# Shaping a minibinder against a SnoaL-like protein

The starting design is a 69-residue minibinder that lays its second helix and first strand against a SnoaL-like domain-containing protein from Gammaproteobacteria.

Target sequence: MDDLPTLIRRLTDLEAIRDLVRRYAHYVWQGQALNAVDLFAVDGLMDMGPDGVIKGRQNLRAIYAEKVGGDLLLHPFVHNHVIDYGPDDCGDVVEAAGTCYLDLRCVRDGQSLMGSGYYQDVYVREQGVWKFRSRKLNMCYLAKPVDGWL

Starting design: SDAEAVARQNEKLQRAIDAGASFFDYLDLFFDYLKKNPSDEPYVIVFDPDKITFLNSEQIEEAIEAARQ

On the binder's helix, Phe23, Phe24, Leu27, Phe30, Phe31 and Leu34 meet a largely hydrophobic surface, while Asp25 and Asp28 form salt bridges. On its strand, Tyr43, Ile45 and Phe47 pair backbone to backbone with target Lys144, Leu142 and Cys140.

Every structure, gain, loss and tie here is computed rather than measured. Each round mutates the reference, the best design so far.

## The binder's helix and its leading loop

Q: How does the variant with G20A, F23Y and L34F stack up against the reference on binding?

A: It is predicted to fall behind. Binder Phe23 sits among target Met48, Leu104, Leu137, Met139 and Leu142, where a hydroxyl may be costly to bury. With no reliable pose, though, and three mutations at once, the cause stays open.

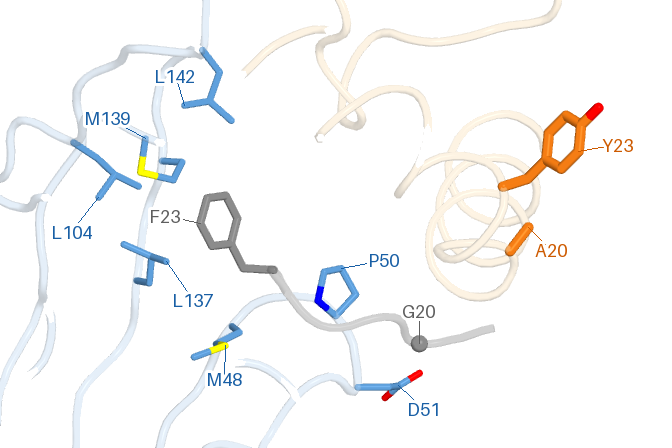
F23Y and G20A overlaid on the reference pose near target Met48, Asp51 and Leu104, with old side chains gray, new ones orange and target residues blue. In every panel, a dashed line is a polar contact in that particular model; the text counts only contacts that most of the models share.

Q: Is binding lost with S22F?

A: Yes, predicted binding declines. Binder Ser22 touches target Met48 just before the helix. The variant cannot be placed with confidence, but a large ring may fit this junction poorly.

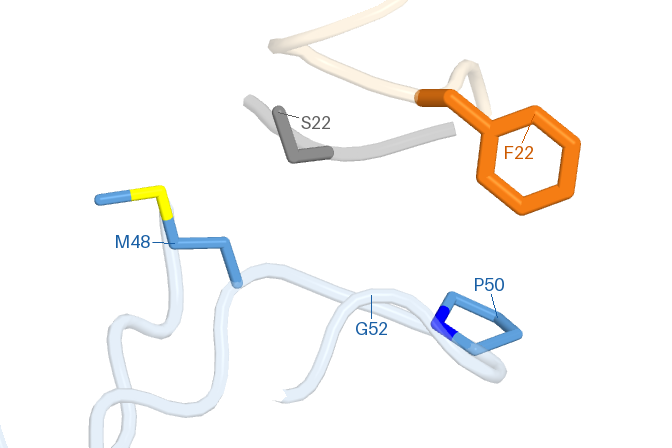
S22F overlaid on the reference pose, with target Met48, Pro50 and Gly52.

Q: Does L34P weaken the interaction between binder and target?

A: Yes, the modelled interaction weakens, and its geometry is uncertain. Binder Leu34 rests against target Gln111, Leu113 and Lys144. Proline lacks a backbone amide hydrogen and probably disturbs the helix.

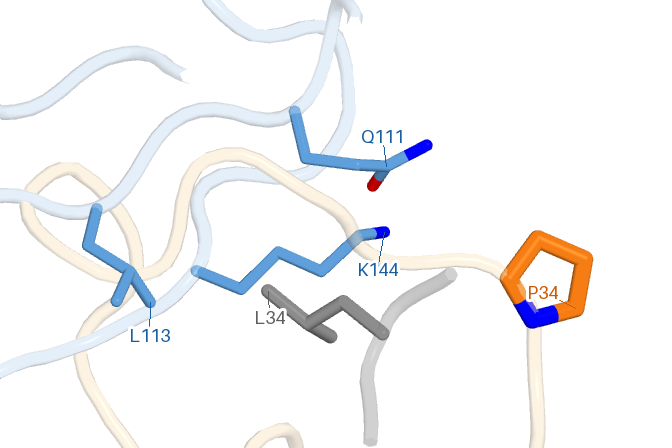
L34P overlaid on the reference pose, with target Gln111, Leu113 and Lys144.

Q: Do A21K, F23Y and D40E give better affinity than the reference has?

A: No, predicted affinity is poorer. Binder Ala21 and Asp40 only graze the target, so suspicion returns to the hydroxyl at position 23, although no dependable structure supports this.

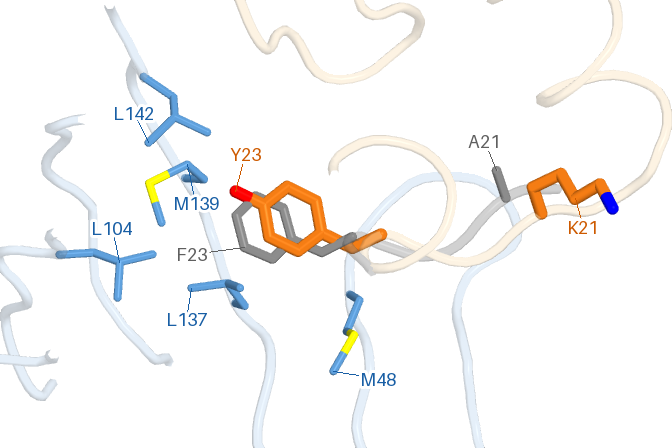
F23Y and A21K, with target Met48, Leu104 and Leu137.

Q: How does F30Q alter the way the binder recognises the target?

A: Predicted recognition is about unchanged, and the reference stays. Binder Phe30 covers target Leu113 and Leu142. Where the polar glutamine sits is unclear, so contacts cannot explain the tie.

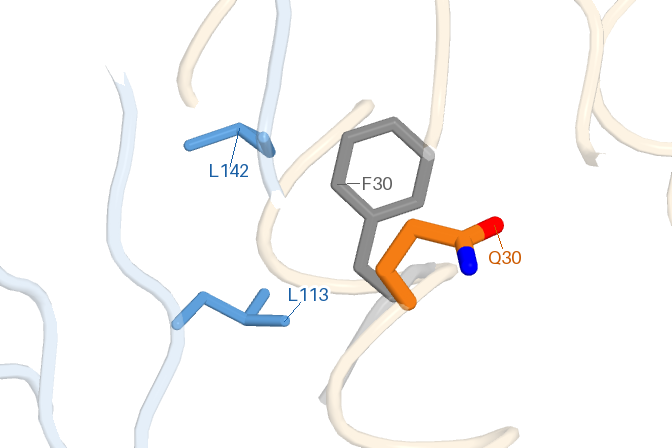
F30Q, with target Leu113 and Leu142.

Q: How does the variant with F23L, L34A and F47A compare with the reference?

A: It trails in predicted binding and has no clear pose. All three side chains shrink, including binder Phe47, which lies along target Met139 through Leu142. Lost hydrophobic surface is a plausible shared cause.

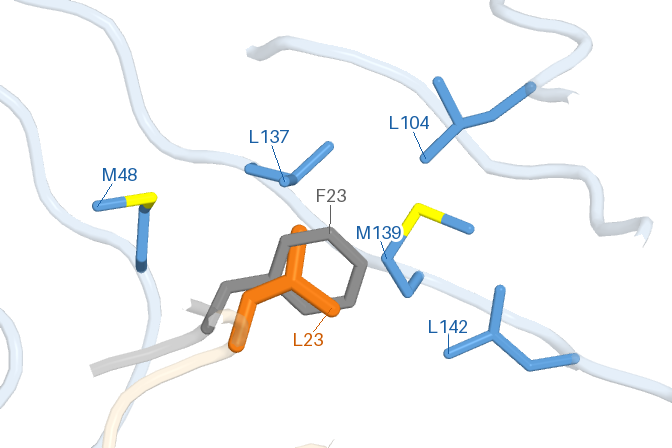
F23L, with target Met48, Leu104 and Met139.

Q: Is binding lost with F24W?

A: No, a large gain is predicted, and this becomes the reference. Binder Phe24 touches target Met48, Ile63, Tyr64, Lys67 and Val68; tryptophan keeps only Met48 and Lys67 but reaches Leu74.

Binder Leu27 also gains target Leu142, and binder Phe30 gains target Ala143 and Lys144. The larger ring may seat the helix better, outweighing the loss of the salt bridges to target Lys67 and of binder Leu34's contact with target Leu113.

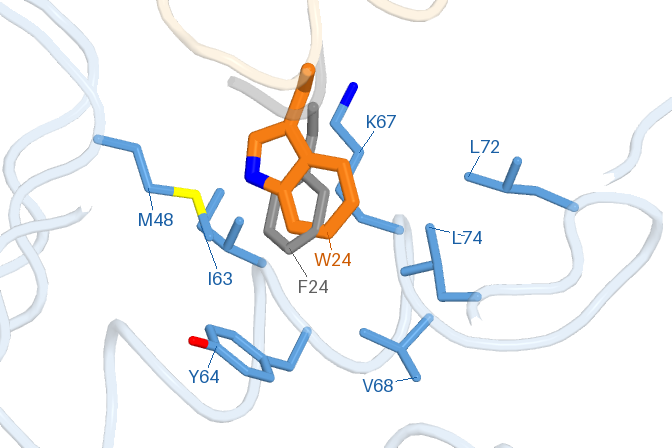
F24W, with target Met48, Tyr64, Lys67 and Leu74.

## The helical face and its surroundings

Q: Do G20H, D28E and D40L weaken the interaction?

A: Yes, the computed interaction weakens sharply. In the reference, binder Gly20 shares a backbone hydrogen bond with target Asp51, and binder Asp28 pairs with target Arg108. Histidine could strain the loop, or the longer glutamate misalign the salt bridge, but no trustworthy pose decides the matter.

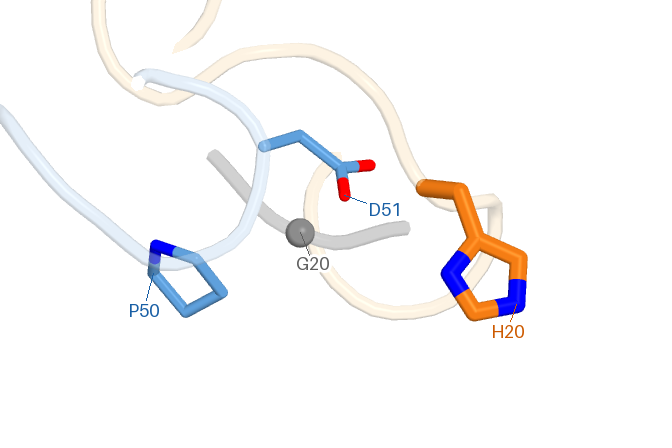
G20H overlaid on the reference pose, with target Pro50 and Asp51.

Q: Does F54L give this binder better affinity?

A: No, predicted affinity is far poorer. Neither residue steadily touches the target from the binder's second strand, yet binder Phe30 loses target Lys144. The ring at position 54 may support the fold behind the interface.

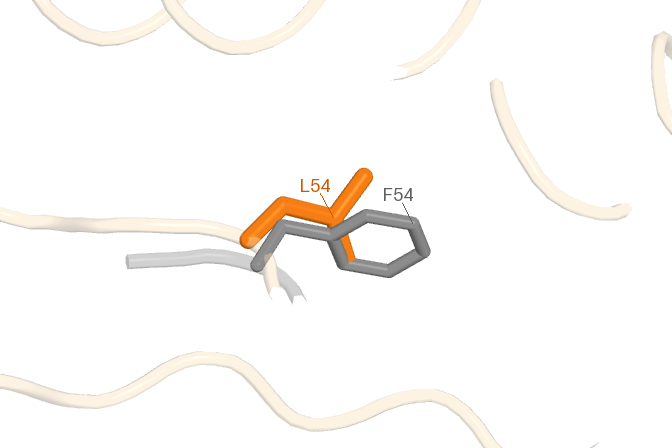
F54L, with no target residue close enough to draw.

Q: How does F31R alter recognition of the target?

A: Predicted recognition worsens greatly, leaving the placement unresolved. Binder Phe31 lies on target Leu72, Cys106, Val107, Arg108, Gln111 and Leu113. A positive charge probably suits neither the nonpolar patch nor the target's arginine.

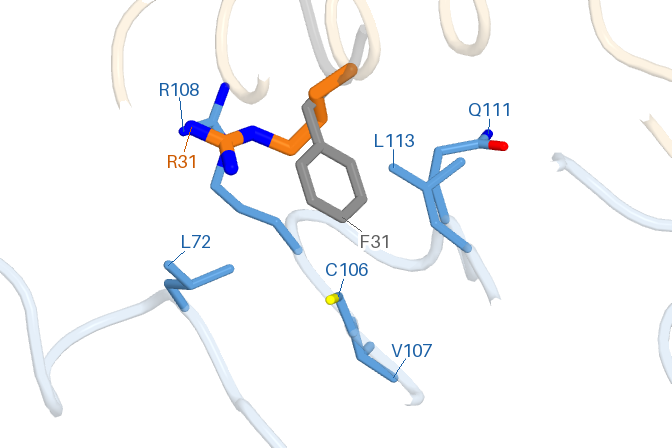
F31R overlaid on the reference pose, with target Leu72, Arg108 and Leu113.

Q: Where does S22P stand against the reference on binding?

A: Far behind, by prediction, with no telling whether the contact with target Met48 survives. Serine can cap the start of a helix, which neither proline nor phenylalanine does well, and that may explain both losses here.

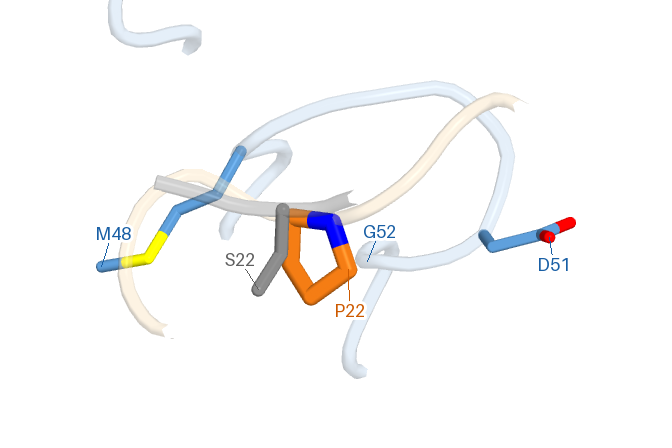
S22P, with target Met48, Asp51 and Gly52.

Q: Is binding lost with L27I and F31Y?

A: No, predicted binding rises, and both mutations are carried forward. Binder residue 27 trades target Leu142 for Leu72. Binder Tyr31 keeps most of the ring's packing and adds hydrogen bonds to the backbone of target Cys106, Arg108 and Gln111.

These bonds may offset what binder Asp32, Leu34 and Tyr43 lose with target Arg108, Gln111 and Lys144, respectively. Neither mutation is tested alone, so neither can claim the gain.

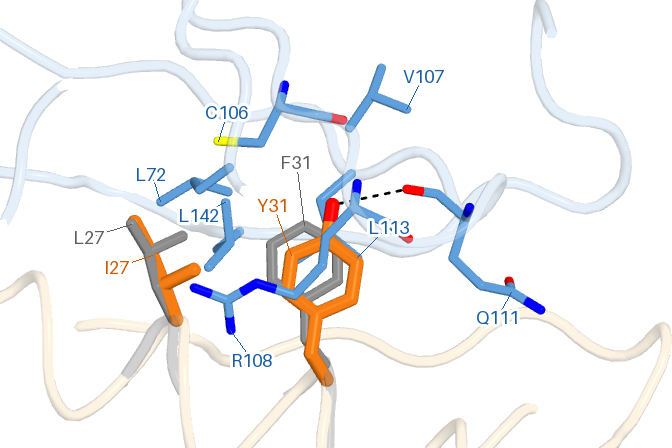
F31Y and L27I, with target Leu72, Cys106, Arg108 and Gln111.

## The rim and beyond

Q: Do Q9F, Y33F and K36E weaken the interaction?

A: No, the modelled interaction tightens, and all three join the reference. None steadily contacts the target before or after. Elsewhere, binder Gly20, Ile27 and Leu34 pick up target Asp51, Leu142 and Gln111, respectively, while binder Phe23 leaves target Leu142. The benefit may come indirectly, through the binder's fold.

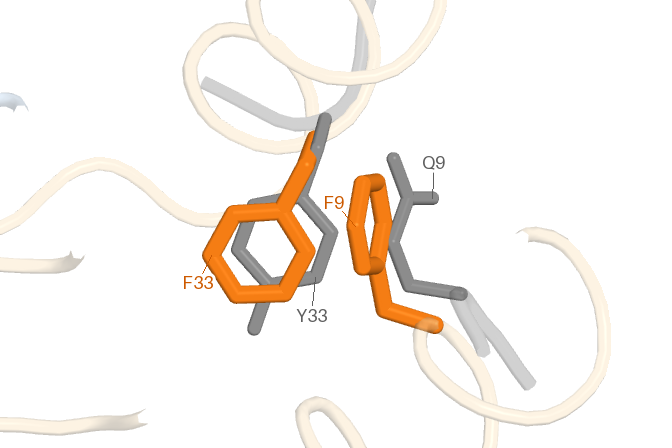
Q9F and Y33F, with no target residue near enough to show.

Q: Do L34M and D40K give better affinity than the reference has?

A: No, expected affinity is poorer. Binder Met34 keeps target Gln111 and Lys144 and adds Leu113. Binder Lys40 brushes target Asp147, as well as Lys144 and Val146 as before. The added contacts do not explain the decline; methionine's flexibility or repulsion between the lysines might.

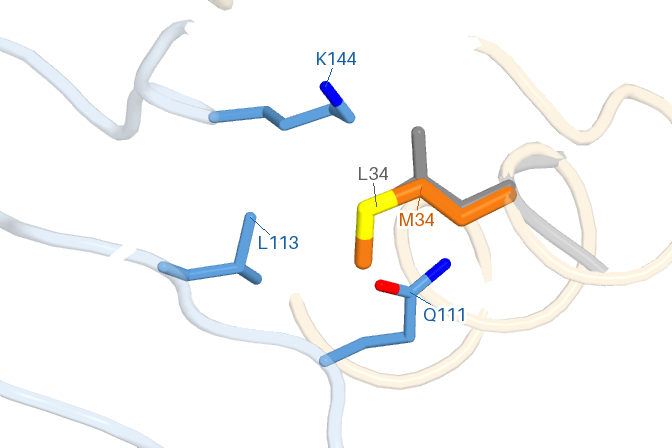
L34M, with target Gln111, Leu113 and Lys144.

Q: How do D48K and I52V alter recognition?

A: Computed recognition is essentially unchanged, and neither is kept. Both binder positions lack steady target contacts before and after, and binder Leu34 parts from target Gln111 at little apparent cost.

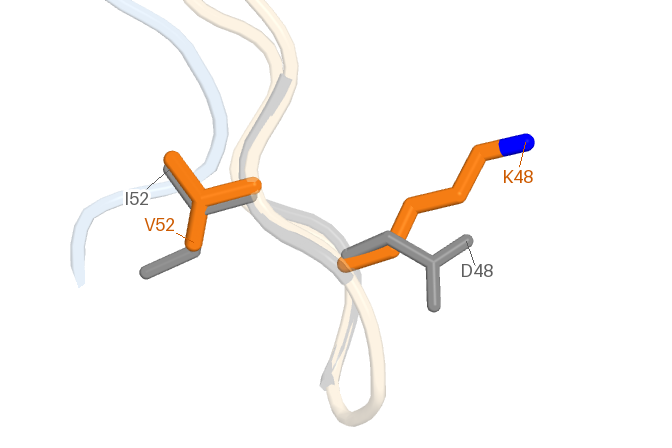
D48K and I52V, with no target residue within drawing range.

Q: How does E61A stack up against the reference?

A: Predicted binding is roughly level, so the reference stands. Neither side chain engages the target from the binder's third helix, and a new contact between binder Val44 and target Tyr141 brings no evident benefit.

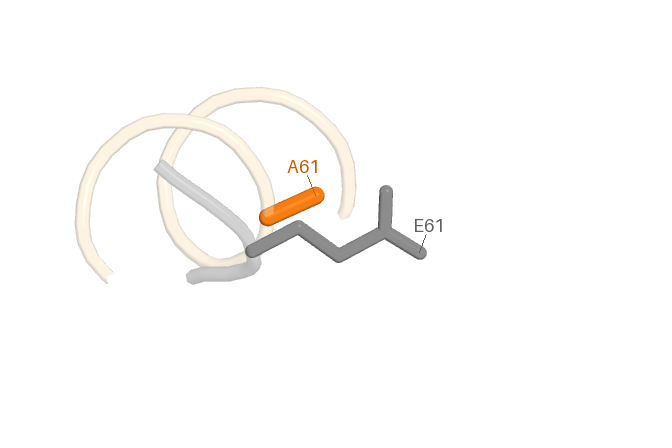
E61A, with no target residue close enough to appear.

## The whole interface

The best design carries Q9F, F24W, L27I, F31Y, Y33F and K36E. It has a confidently modelled interface and is predicted to bind far better than the start.

Final design: SDAEAVARFNEKLQRAIDAGASFWDYIDLFYDFLKENPSDEPYVIVFDPDKITFLNSEQIEEAIEAARQ

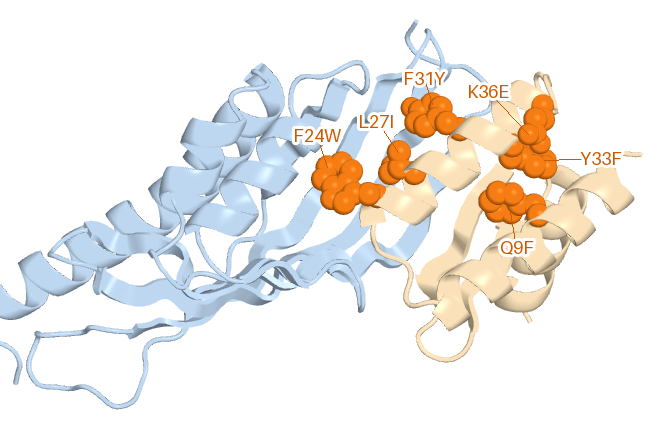
The final complex, with the target pale blue, the binder pale orange and side chains that differ from the start as orange spheres.

The predictions favor an aromatic-rich helix beside a strand that pairs with the target's backbone from Cys140 to Lys144, with binder Phe47 lying alongside. Binder Phe23 fills the hydrophobic patch around target Met48 and Leu104, and binder Trp24, the clearest single gain, reaches target Leu74. Binder position 31 suits an aromatic ring: tyrosine, favored together with Ile27, also bonds to the target's backbone. The binder retains Gly20 beside target Asp51, Asp28 opposite target Arg108, and its own Phe30 and Leu34 against target Lys144, though position 30 may tolerate glutamine.

On the binder, the predictions argue against arginine at 31, proline at 22 or 34, phenylalanine at 22 and, less certainly, tyrosine at 23. They also favor keeping binder Phe54, even though it makes no steady contact with the target.